# Fitting an antibody to the lectin domain of PMRIPt

A tryptophan lies on one strand of this site, offering a broad aromatic ring among loops rich in polar side chains. It belongs to the ricin B-type lectin domain of PMRIPt, a ribosome-inactivating protein from Polygonatum multiflorum. The binder was an antibody Fv, and each trial modified the parent, meaning the best design so far. Every structure here was predicted, and every binding outcome was inferred from those models rather than measured.

Target sequence: GEPTRRISGLDGLCMDVRNESNNDGIPIQLWPCGAQRNQQWTFHTDGTIQSMGKCMTSNGYHPGDYVMIFNCSTAPVPDATKWVVSIDGSITNPHSGLVLTAPQAAQTTILLVVRNTHSAKQGRSVGDD

Starting design: VH: QVQLVQSGAEVKKPGASVKVSCKASGYTFTKYAYNWVRQATGQGLEWMGWMDPSPPKTGYAQKFQGRVTMTRNTSISTAYMELSSLRSEDTAVYYCARDIGFDDSNPRIAYSVWGQGTTVTVSS VL: QSVLTQPPSVSAAPGQKVTISCSGSSSNIGSTSVYWYQQLPGTAPKLLIYSDDERVSGIPDRFSGSKSGTSATLGITGLQTGDEADYYCGTYDDTLIYVRVFGGGTKLTVL

Folding the sequences together gives this model.
Amino acid sequence: GEPTRRISGLDGLCMDVRNESNNDGIPIQLWPCGAQRNQQWTFHTDGTIQSMGKCMTSNGYHPGDYVMIFNCSTAPVPDATKWVVSIDGSITNPHSGLVLTAPQAAQTTILLVVRNTHSAKQGRSVGDD
Amino acid sequence: QVQLVQSGAEVKKPGASVKVSCKASGYTFTKYAYNWVRQATGQGLEWMGWMDPSPPKTGYAQKFQGRVTMTRNTSISTAYMELSSLRSEDTAVYYCARDIGFDDSNPRIAYSVWGQGTTVTVSS
Amino acid sequence: QSVLTQPPSVSAAPGQKVTISCSGSSSNIGSTSVYWYQQLPGTAPKLLIYSDDERVSGIPDRFSGSKSGTSATLGITGLQTGDEADYYCGTYDDTLIYVRVFGGGTKLTVL
């Protein structure tokens, strides 16, 4: 099936769509883990990771580009909606090779895509409600 | 049992400060964000701010910026709200609340928790 | 005036259905989650509904939430005298980080 999970990482904070907003282009950030729908991520068989029916995507293919939700059909960056979860907990866009990263382990930190450095900032736990 | 227990009623004079405590039990305090909300007699709810305990961070309503400070002591699982330069309009019941989250033992159970409220009376 | 507009009061007989509306804008209800709270006389508020339509665990299914455009609705069926309370909607203001706004509240009377 297509499981729905929270995604956590450094310091036990969760990936959170800012303000529980469903607008296209809203940044994905760190926030204390909760039950709200904006922290529920469905891992689809087509390689997308979705919250509230919208796709996790980057706003470009360059290191440091931020990660946001966007309508899966109209997302502005081709193939940036696709992600691979590796055994080490990294979440990688296969087109760019860039890795989902929280540059700081603090609430309101916007997640970015950066080069793989095997940093703890790039290790995510998927699951554990 | 999961609960938030607040400090007792306070009577203050204008210009003083008040600090209300909110002690958590029955769950891991540092895993959740805390909101402070007040309610004057016969009035609606007024949001004052949020506080996240680890790492510590806050966000305050514009109306209270400069007068409110929200803190915590993680070793005793307690959140605090301090309001300074009190005026009669600050007379209200002050609530702390934990946001909706899953139960530590059963992740299919989601709930939120509110403290019982702390009455603060500001009179000369 | 509250940013979110609710009727000041509603009433219905026991066993009946009532709805409580909450009107806002594209910067709150139209773009963020709606929460519903019940406040029984002399008590702290209690969360009923989060994420527009999700019931908190233990809240009976006769309480329901819905949202369309910039308006949200709390529905209560099978009214009981114990449902007499003030009901508040709440959302975020999408121009700031997790700044919450509340409706002015609706007093429900069960006659």
């Amino acid at each position: 099936g297509e499981p729905t999970r929270r995604i956590s990482g450094l310091d036990g904070l969760c990936m959170d769509v800012r303000n529980e907003s469903n607008n296209d282009g809203i940044p994905i950030q760190l926030w204390p883990c909760g039950a709200q729908r904006n922290q529920q991520w469905t891992f689809h068989t087509d390689g997308t990771i979705q919250s509230m029916g919208k796709c996790m995507t980057s706003n470009g293919y360059h290191p440091g580009d931020y990660v946001m939700i966007f309508n899966c059909s109209t997302a502005p960056v081709p193939d940036a909606t696709k992600w691979v979860v590796s055994i080490d907990g990294s979440i990688t866009n296969p087109h760019s090779g860039l890795v989902l990263t929280a540059p700081q382990a603090a609430q309101t930190t916007i997640l970015l895509v950066v080069r793989n450095t095997h940093s703890a900032k790039q290790g995510r736990s998927v699951g554990d409600d | 049992q999961v609960q938030l227990v607040q400090s007792g009623a306070e009577v203050k004079k204008p210009g003083a400060s008040v600090k209300v405590s909110c002690k958590a039990s029955g769950y891991t305090f540092t895993k959740y964000a805390y909101n402070w909300v007040r309610q004057a007699t016969g009035q609606g709810l007024e949001w004052m701010g949020w506080m996240d305990p680890s790492p510590p961070k806050t966000g305050y309503a514009q109306k209270f910026q400069g007068r409110v400070t929200m803190t915590r002591n993680t070793s005793i699982s307690t959140a605090y709200m301090e309001l300074s330069s009190l005026r009669s309009e600050d007379t209200a019941v002050y609530y702390c609340a934990r946001d909706i989250g899953f139960d530590d033992s059963n992740p299919r159970i989601a709930y939120s928790v509110w403290g019982q409220g702390t009455t603060v009376t500001v009179s000369s | 005036q509250s940013v979110l507009t609710q009727p000041p009061s509603v009433s219905a007989a026991p066993g009946q259905k009532v709805t409580i509306s909450c009107s806002g804008s594209s910067s709150n209800i139209g773009s963020t989650s709606v929460y519903w709270y019940q406040q029984l006389p002399g008590t702290a508020p209690k969360l009923l509904i989060y994420s527009d339509d999700e019931r908190v665990s233990g809240i009976p299914d006769r309480f329901s939430g819905s949202k369309s455009g910039t308006s949200a609705t709390l529905g209560i069926t099978g009214l009981q005298t114990g449902d007499e309370a003030d009901y508040y909607c709440g959302t975020y203001d999408d121009t700031l980080i997790y700044v919450r706004v509340f409706g002015g509240g609706t007093k429900l009377t069960v006659l």

The prefixes H: and L: mark the binder's heavy and light chains, and target residues carry no prefix. Numbering is sequential along each chain.

In the starting model, H:W50 lay against that tryptophan, W31. The light chain gathered around the loop containing N19, E20 and S21, while L:D53 and L:E54 formed salt bridges with R37.

## 1. H:D52->Y and L:T32->N

With H:D52->Y and L:T32->N, predicted affinity for the target decreased sharply. In the parent, H:D52 in CDR-H2 rested against P32 and Q107, and L:T32 in CDR-L1 touched S21. The variant could not be placed reliably on the target, so its contacts were unknown. Either substitution could have been responsible, and neither was kept.

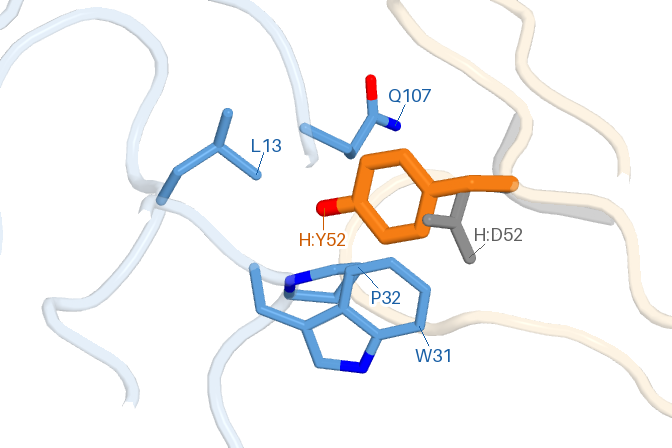
H:D52->Y overlaid on the parent's pose near W31, P32 and Q107, with the old side chain gray, the new one orange and target residues blue. The close-ups each come from a single predicted structure, whose polar contacts are dashed; the text goes by what most predictions agree on, which may be fewer bonds.

## 2. L:I97->H

Introducing L:I97->H brought a steep decline in predicted binding. The isoleucine, in CDR-L3, had packed against R18 and T108, whereas histidine gave no dependable model of the complex. A flat, polar ring may have been a poor replacement for a branched hydrocarbon there. The isoleucine stayed.

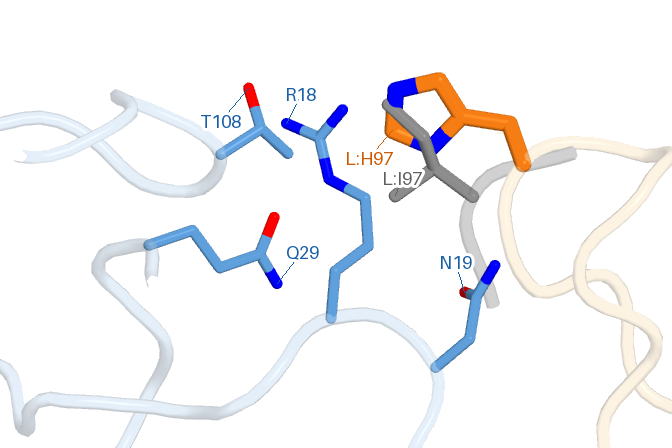
L:I97->H overlaid on the parent's pose beside R18, N19, Q29 and T108.

## 3. H:I100->V

Here H:I100->V was examined. Modelled binding was enhanced by it, and the variant became the parent. Like isoleucine, valine at this CDR-H3 position made a backbone-to-backbone hydrogen bond with A35 and leaned on Q36, although nearby H:F102 lost its contact with G34. The shorter side chain may have fitted more easily, but the contacts did not explain the gain.

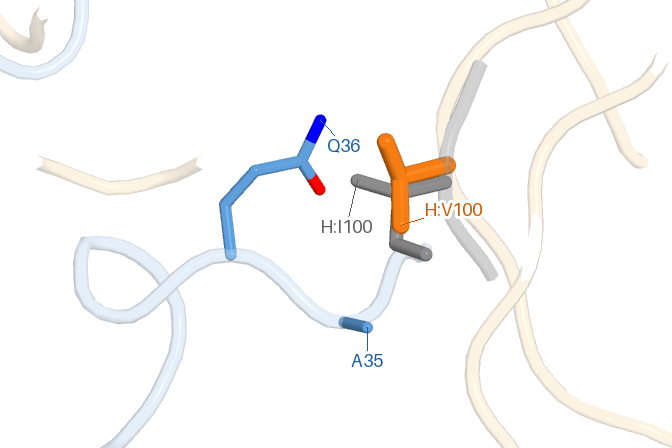
H:I100->V next to A35 and Q36.

## 4. L:L96->P and L:Y98->N

The computed affinity of the variant carrying L:L96->P and L:Y98->N fell far below the parent's. Both original CDR-L3 residues had hydrogen-bonded to N19 through their backbones. L:Y98 had also hydrogen-bonded to D16 and N38 while nestling against D16, N19, E20 and W31.

No convincing binding geometry emerged, and the pair was dropped. Proline restricts the backbone and asparagine lacks tyrosine's ring and reach, so either could have disrupted this network.

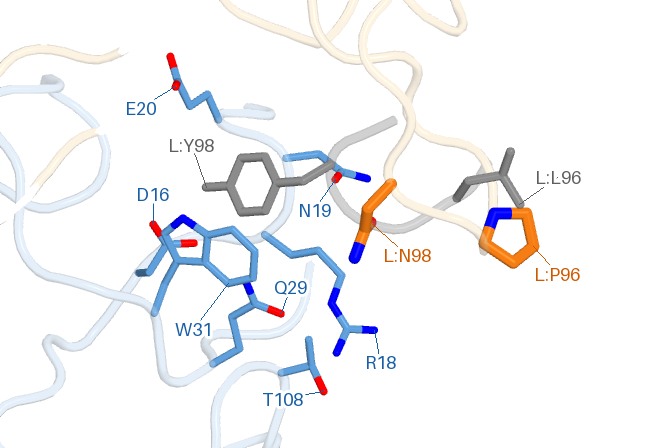
L:L96->P and L:Y98->N overlaid on the parent's pose near D16, N19, E20 and W31.

## 5. L:T32->Q

Putting in L:T32->Q led to a large decline in expected binding. Threonine had sat against S21, and with glutamine the antibody's placement became uncertain. The longer side chain may have lacked room so close to the target loop. The parent was unchanged.

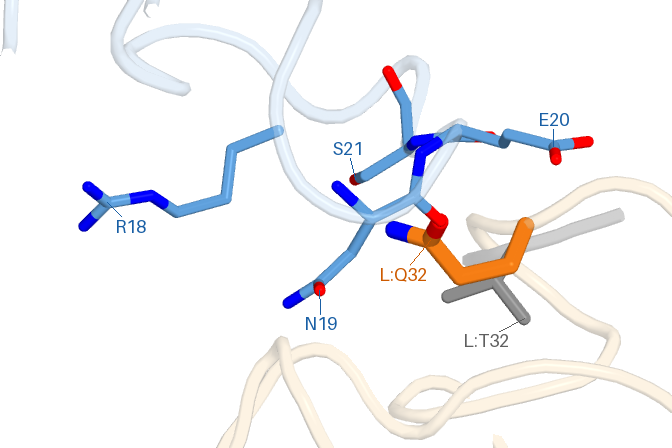
L:T32->Q overlaid on the parent's pose alongside R18, N19, E20 and S21.

## 6. L:S33->N and L:Y35->T

This trial examined L:S33->N together with L:Y35->T. Predicted binding was greatly diminished, and both were discarded. In the parent, each of these CDR-L1 residues had packed against E20 and hydrogen-bonded to it.

L:N33 preserved those interactions and added a backbone hydrogen bond to E20, but L:T35 made no lasting contact with the target. E20 also lost its hydrogen bond from L:Y92 and its packing with L:Y98. Weakening the tyrosine cluster around this glutamate was a plausible cause, though the substitutions were not tested separately.

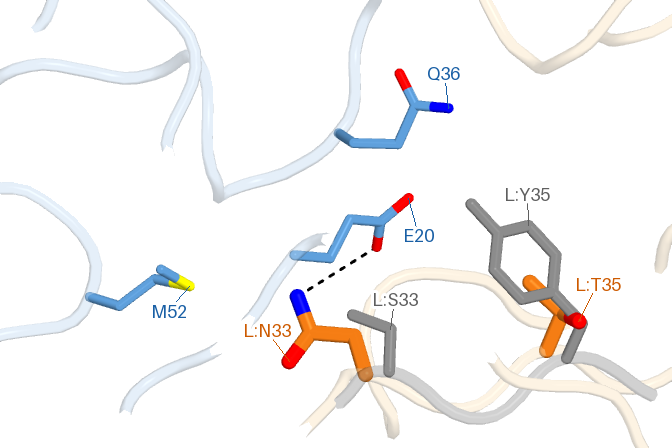
L:S33->N and L:Y35->T with E20, Q36 and M52.

## 7. H:F102->Y

The H:F102->Y variant's predicted affinity was roughly maintained. Phenylalanine in CDR-H3 had lain against R6. Tyrosine kept that contact, touched A35 and hydrogen-bonded to Q40, while L:Y98 lost its packing on E20. The changes may have cancelled, or the new bond may have been worth little more than the bonds to water it replaced. The parent kept phenylalanine.

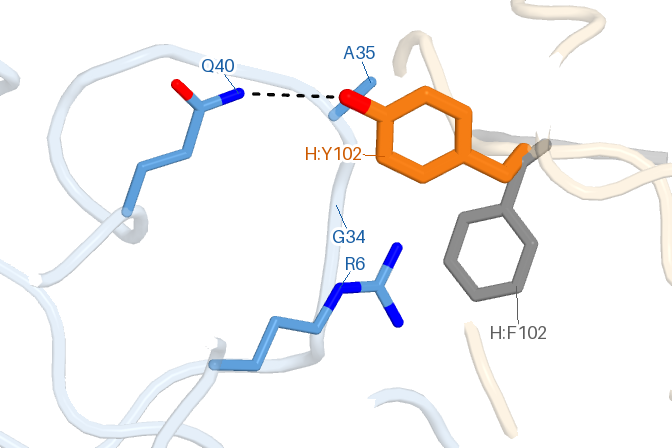
H:F102->Y among R6, G34, A35 and Q40.

## 8. L:Y98->I

Introducing L:Y98->I produced a severe decline in modelled binding, and it was not carried forward. The tyrosine had bonded to D16 and N38 and packed against W31 and the N19–E20 stretch, but the variant had no trustworthy pose. Isoleucine offers neither a ring nor a hydroxyl, which suggested that hydrophobic bulk alone was insufficient.

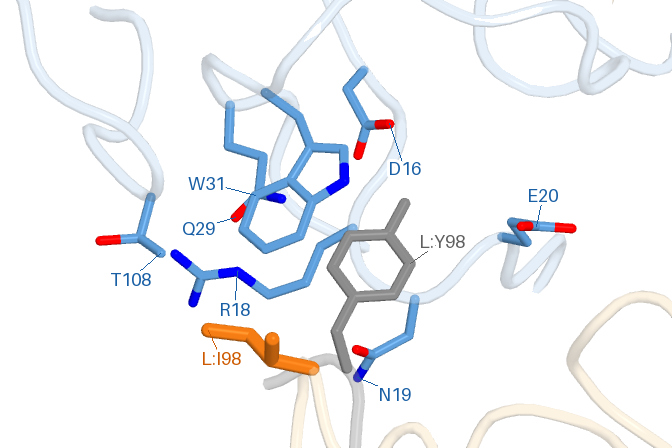
L:Y98->I overlaid on the parent's pose near D16, N19, E20 and W31.

## 9. L:Y98->L

Here L:Y98->L was examined. Computed binding was sharply diminished by it, so tyrosine stayed. Leucine branches farther from the backbone than isoleucine, yet it too left the complex unresolved. The likelier problem in both cases was therefore the loss of tyrosine's aromatic packing and its hydrogen bonds to D16 and N38.

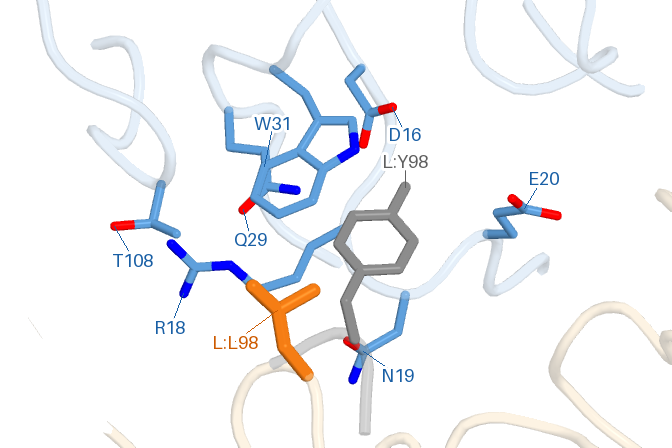
L:Y98->L with D16, N19, E20 and W31.

## 10. L:T32->S and L:V56->P

With L:T32->S and L:V56->P, predicted affinity increased, and both passed into the new parent. Where threonine had rested on S21, serine hydrogen-bonded to the backbone of N19. Neighbouring L:S33 gained a backbone-to-backbone bond with E20, while L:D94 lost a backbone bond to N19.

At L:56, in CDR-L2, neither valine nor proline engaged the target consistently. The contacts pointed to a closer fit of CDR-L1, but this trial alone could not divide the credit.

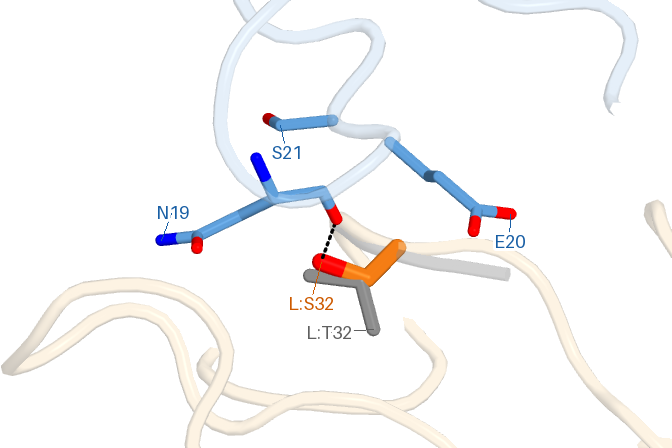
L:T32->S beside N19, E20 and S21.

## 11. L:S32->T

Restoring threonine through L:S32->T gave a decline in predicted binding. The bond to the N19 backbone disappeared, and threonine only grazed N19, E20 and S21. Elsewhere, H:W50 lost contact with T108. Because L:P56 remained in place, this comparison isolated a benefit of serine, which was retained. Threonine's extra methyl group probably made its hydroxyl harder to position.

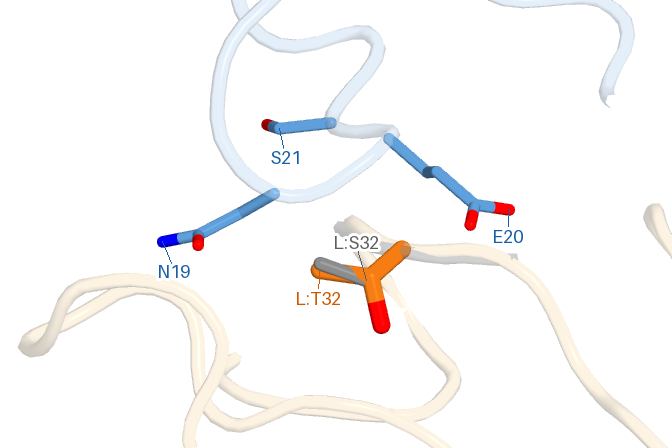
L:S32->T beside N19, E20 and S21.

## 12. L:S32->H

Next, L:S32->H was examined. Expected binding was much diminished by it, and the parent stood. Serine had reached the N19 backbone, whereas histidine yielded no credible bound arrangement. Together with the glutamine and threonine results, this suggested a tight space suited to a very small hydrogen-bonding side chain.

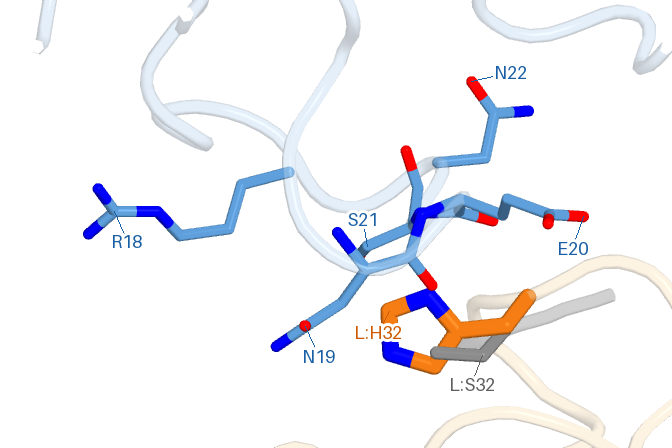
L:S32->H overlaid on the parent's pose along the loop from R18 to N22.

## 13. H:A33->F and L:S51->H

The modelled affinity of the variant with H:A33->F and L:S51->H decreased steeply, and neither substitution was kept. H:A33 in CDR-H1 had only brushed W31 and P32. L:S51 in CDR-L2 had held R37 through packing and hydrogen bonds involving each residue's backbone. The variant's position on the target was uncertain. Either new ring could have crowded the interface, and their effects could not be separated.

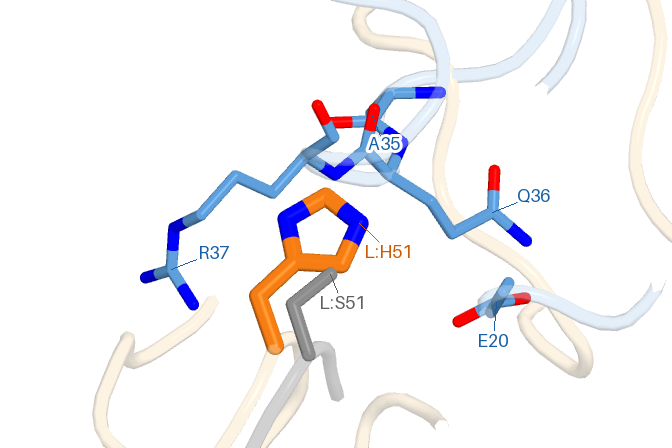
L:S51->H overlaid on the parent's pose near E20, A35, Q36 and R37.

## 14. H:D52->I

Introducing H:D52->I brought an improvement in predicted binding, and it was kept. Isoleucine preserved aspartate's contacts with P32 and Q107 and also reached W31. H:S54 gained a backbone hydrogen bond to Q107, while H:W50 lost packing against T108.

A hydrocarbon side chain probably suited the tryptophan and proline rings better than a charged carboxylate did. Tyrosine may have been too large here in trial 1, although the accompanying substitution left that open.

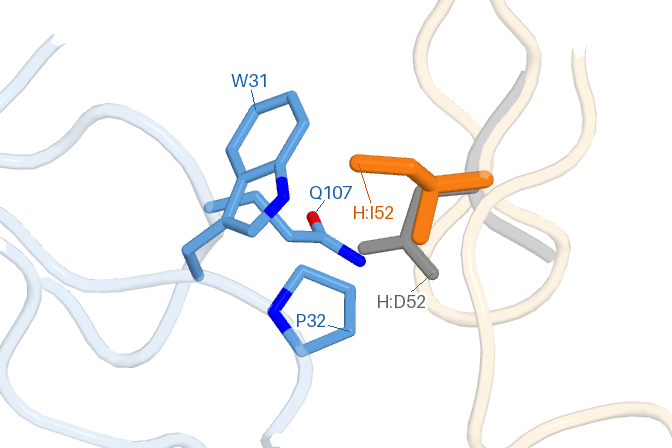
H:D52->I against W31, P32 and Q107.

## The resulting design

The best design overall came from trial 14 and carried H:D52->I, H:I100->V, L:T32->S and L:V56->P. It was predicted to bind far better than the start, and its interface was modelled with confidence.

Final design: VH: QVQLVQSGAEVKKPGASVKVSCKASGYTFTKYAYNWVRQATGQGLEWMGWMIPSPPKTGYAQKFQGRVTMTRNTSISTAYMELSSLRSEDTAVYYCARDVGFDDSNPRIAYSVWGQGTTVTVSS VL: QSVLTQPPSVSAAPGQKVTISCSGSSSNIGSSSVYWYQQLPGTAPKLLIYSDDERPSGIPDRFSGSKSGTSATLGITGLQTGDEADYYCGTYDDTLIYVRVFGGGTKLTVL

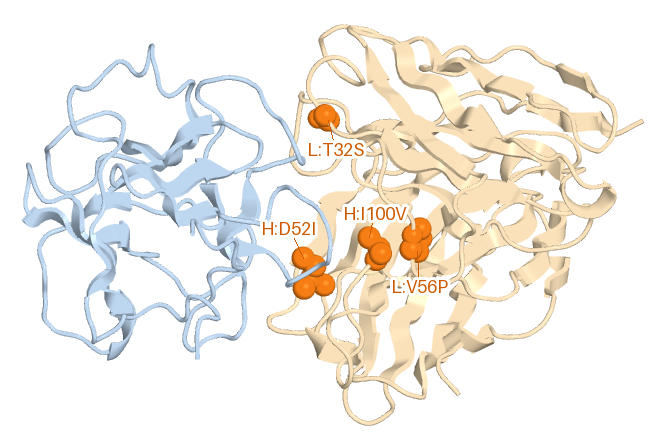
The whole final complex, with the target pale blue, the binder pale orange and side chains that differ from the start shown as orange spheres.

## What this target wants from a binder

On the light chain, the predictions favored tyrosine at L:98, with its ring against W31 and its hydroxyl bonding to D16 and N38. They also favored isoleucine at L:97 against R18 and T108, and a small serine at L:32 to reach the N19 backbone. The better designs all kept L:S33, L:Y35 and L:Y92 around E20, and L:S51 with the acidic L:D53 and L:E54 around R37, though none of these was tested alone.

On the heavy chain, the predictions favored modest hydrophobic side chains: isoleucine at H:52 beside W31 and P32, and valine at H:100 beside A35 and Q36. Phenylalanine and tyrosine served about equally at H:102.

The clearest things to avoid were aliphatic replacements for L:Y98, histidine at L:97, and side chains larger than serine at L:32. An added hydrogen bond did not guarantee a predicted gain, and the changes that helped left the tyrosines around E20 in place.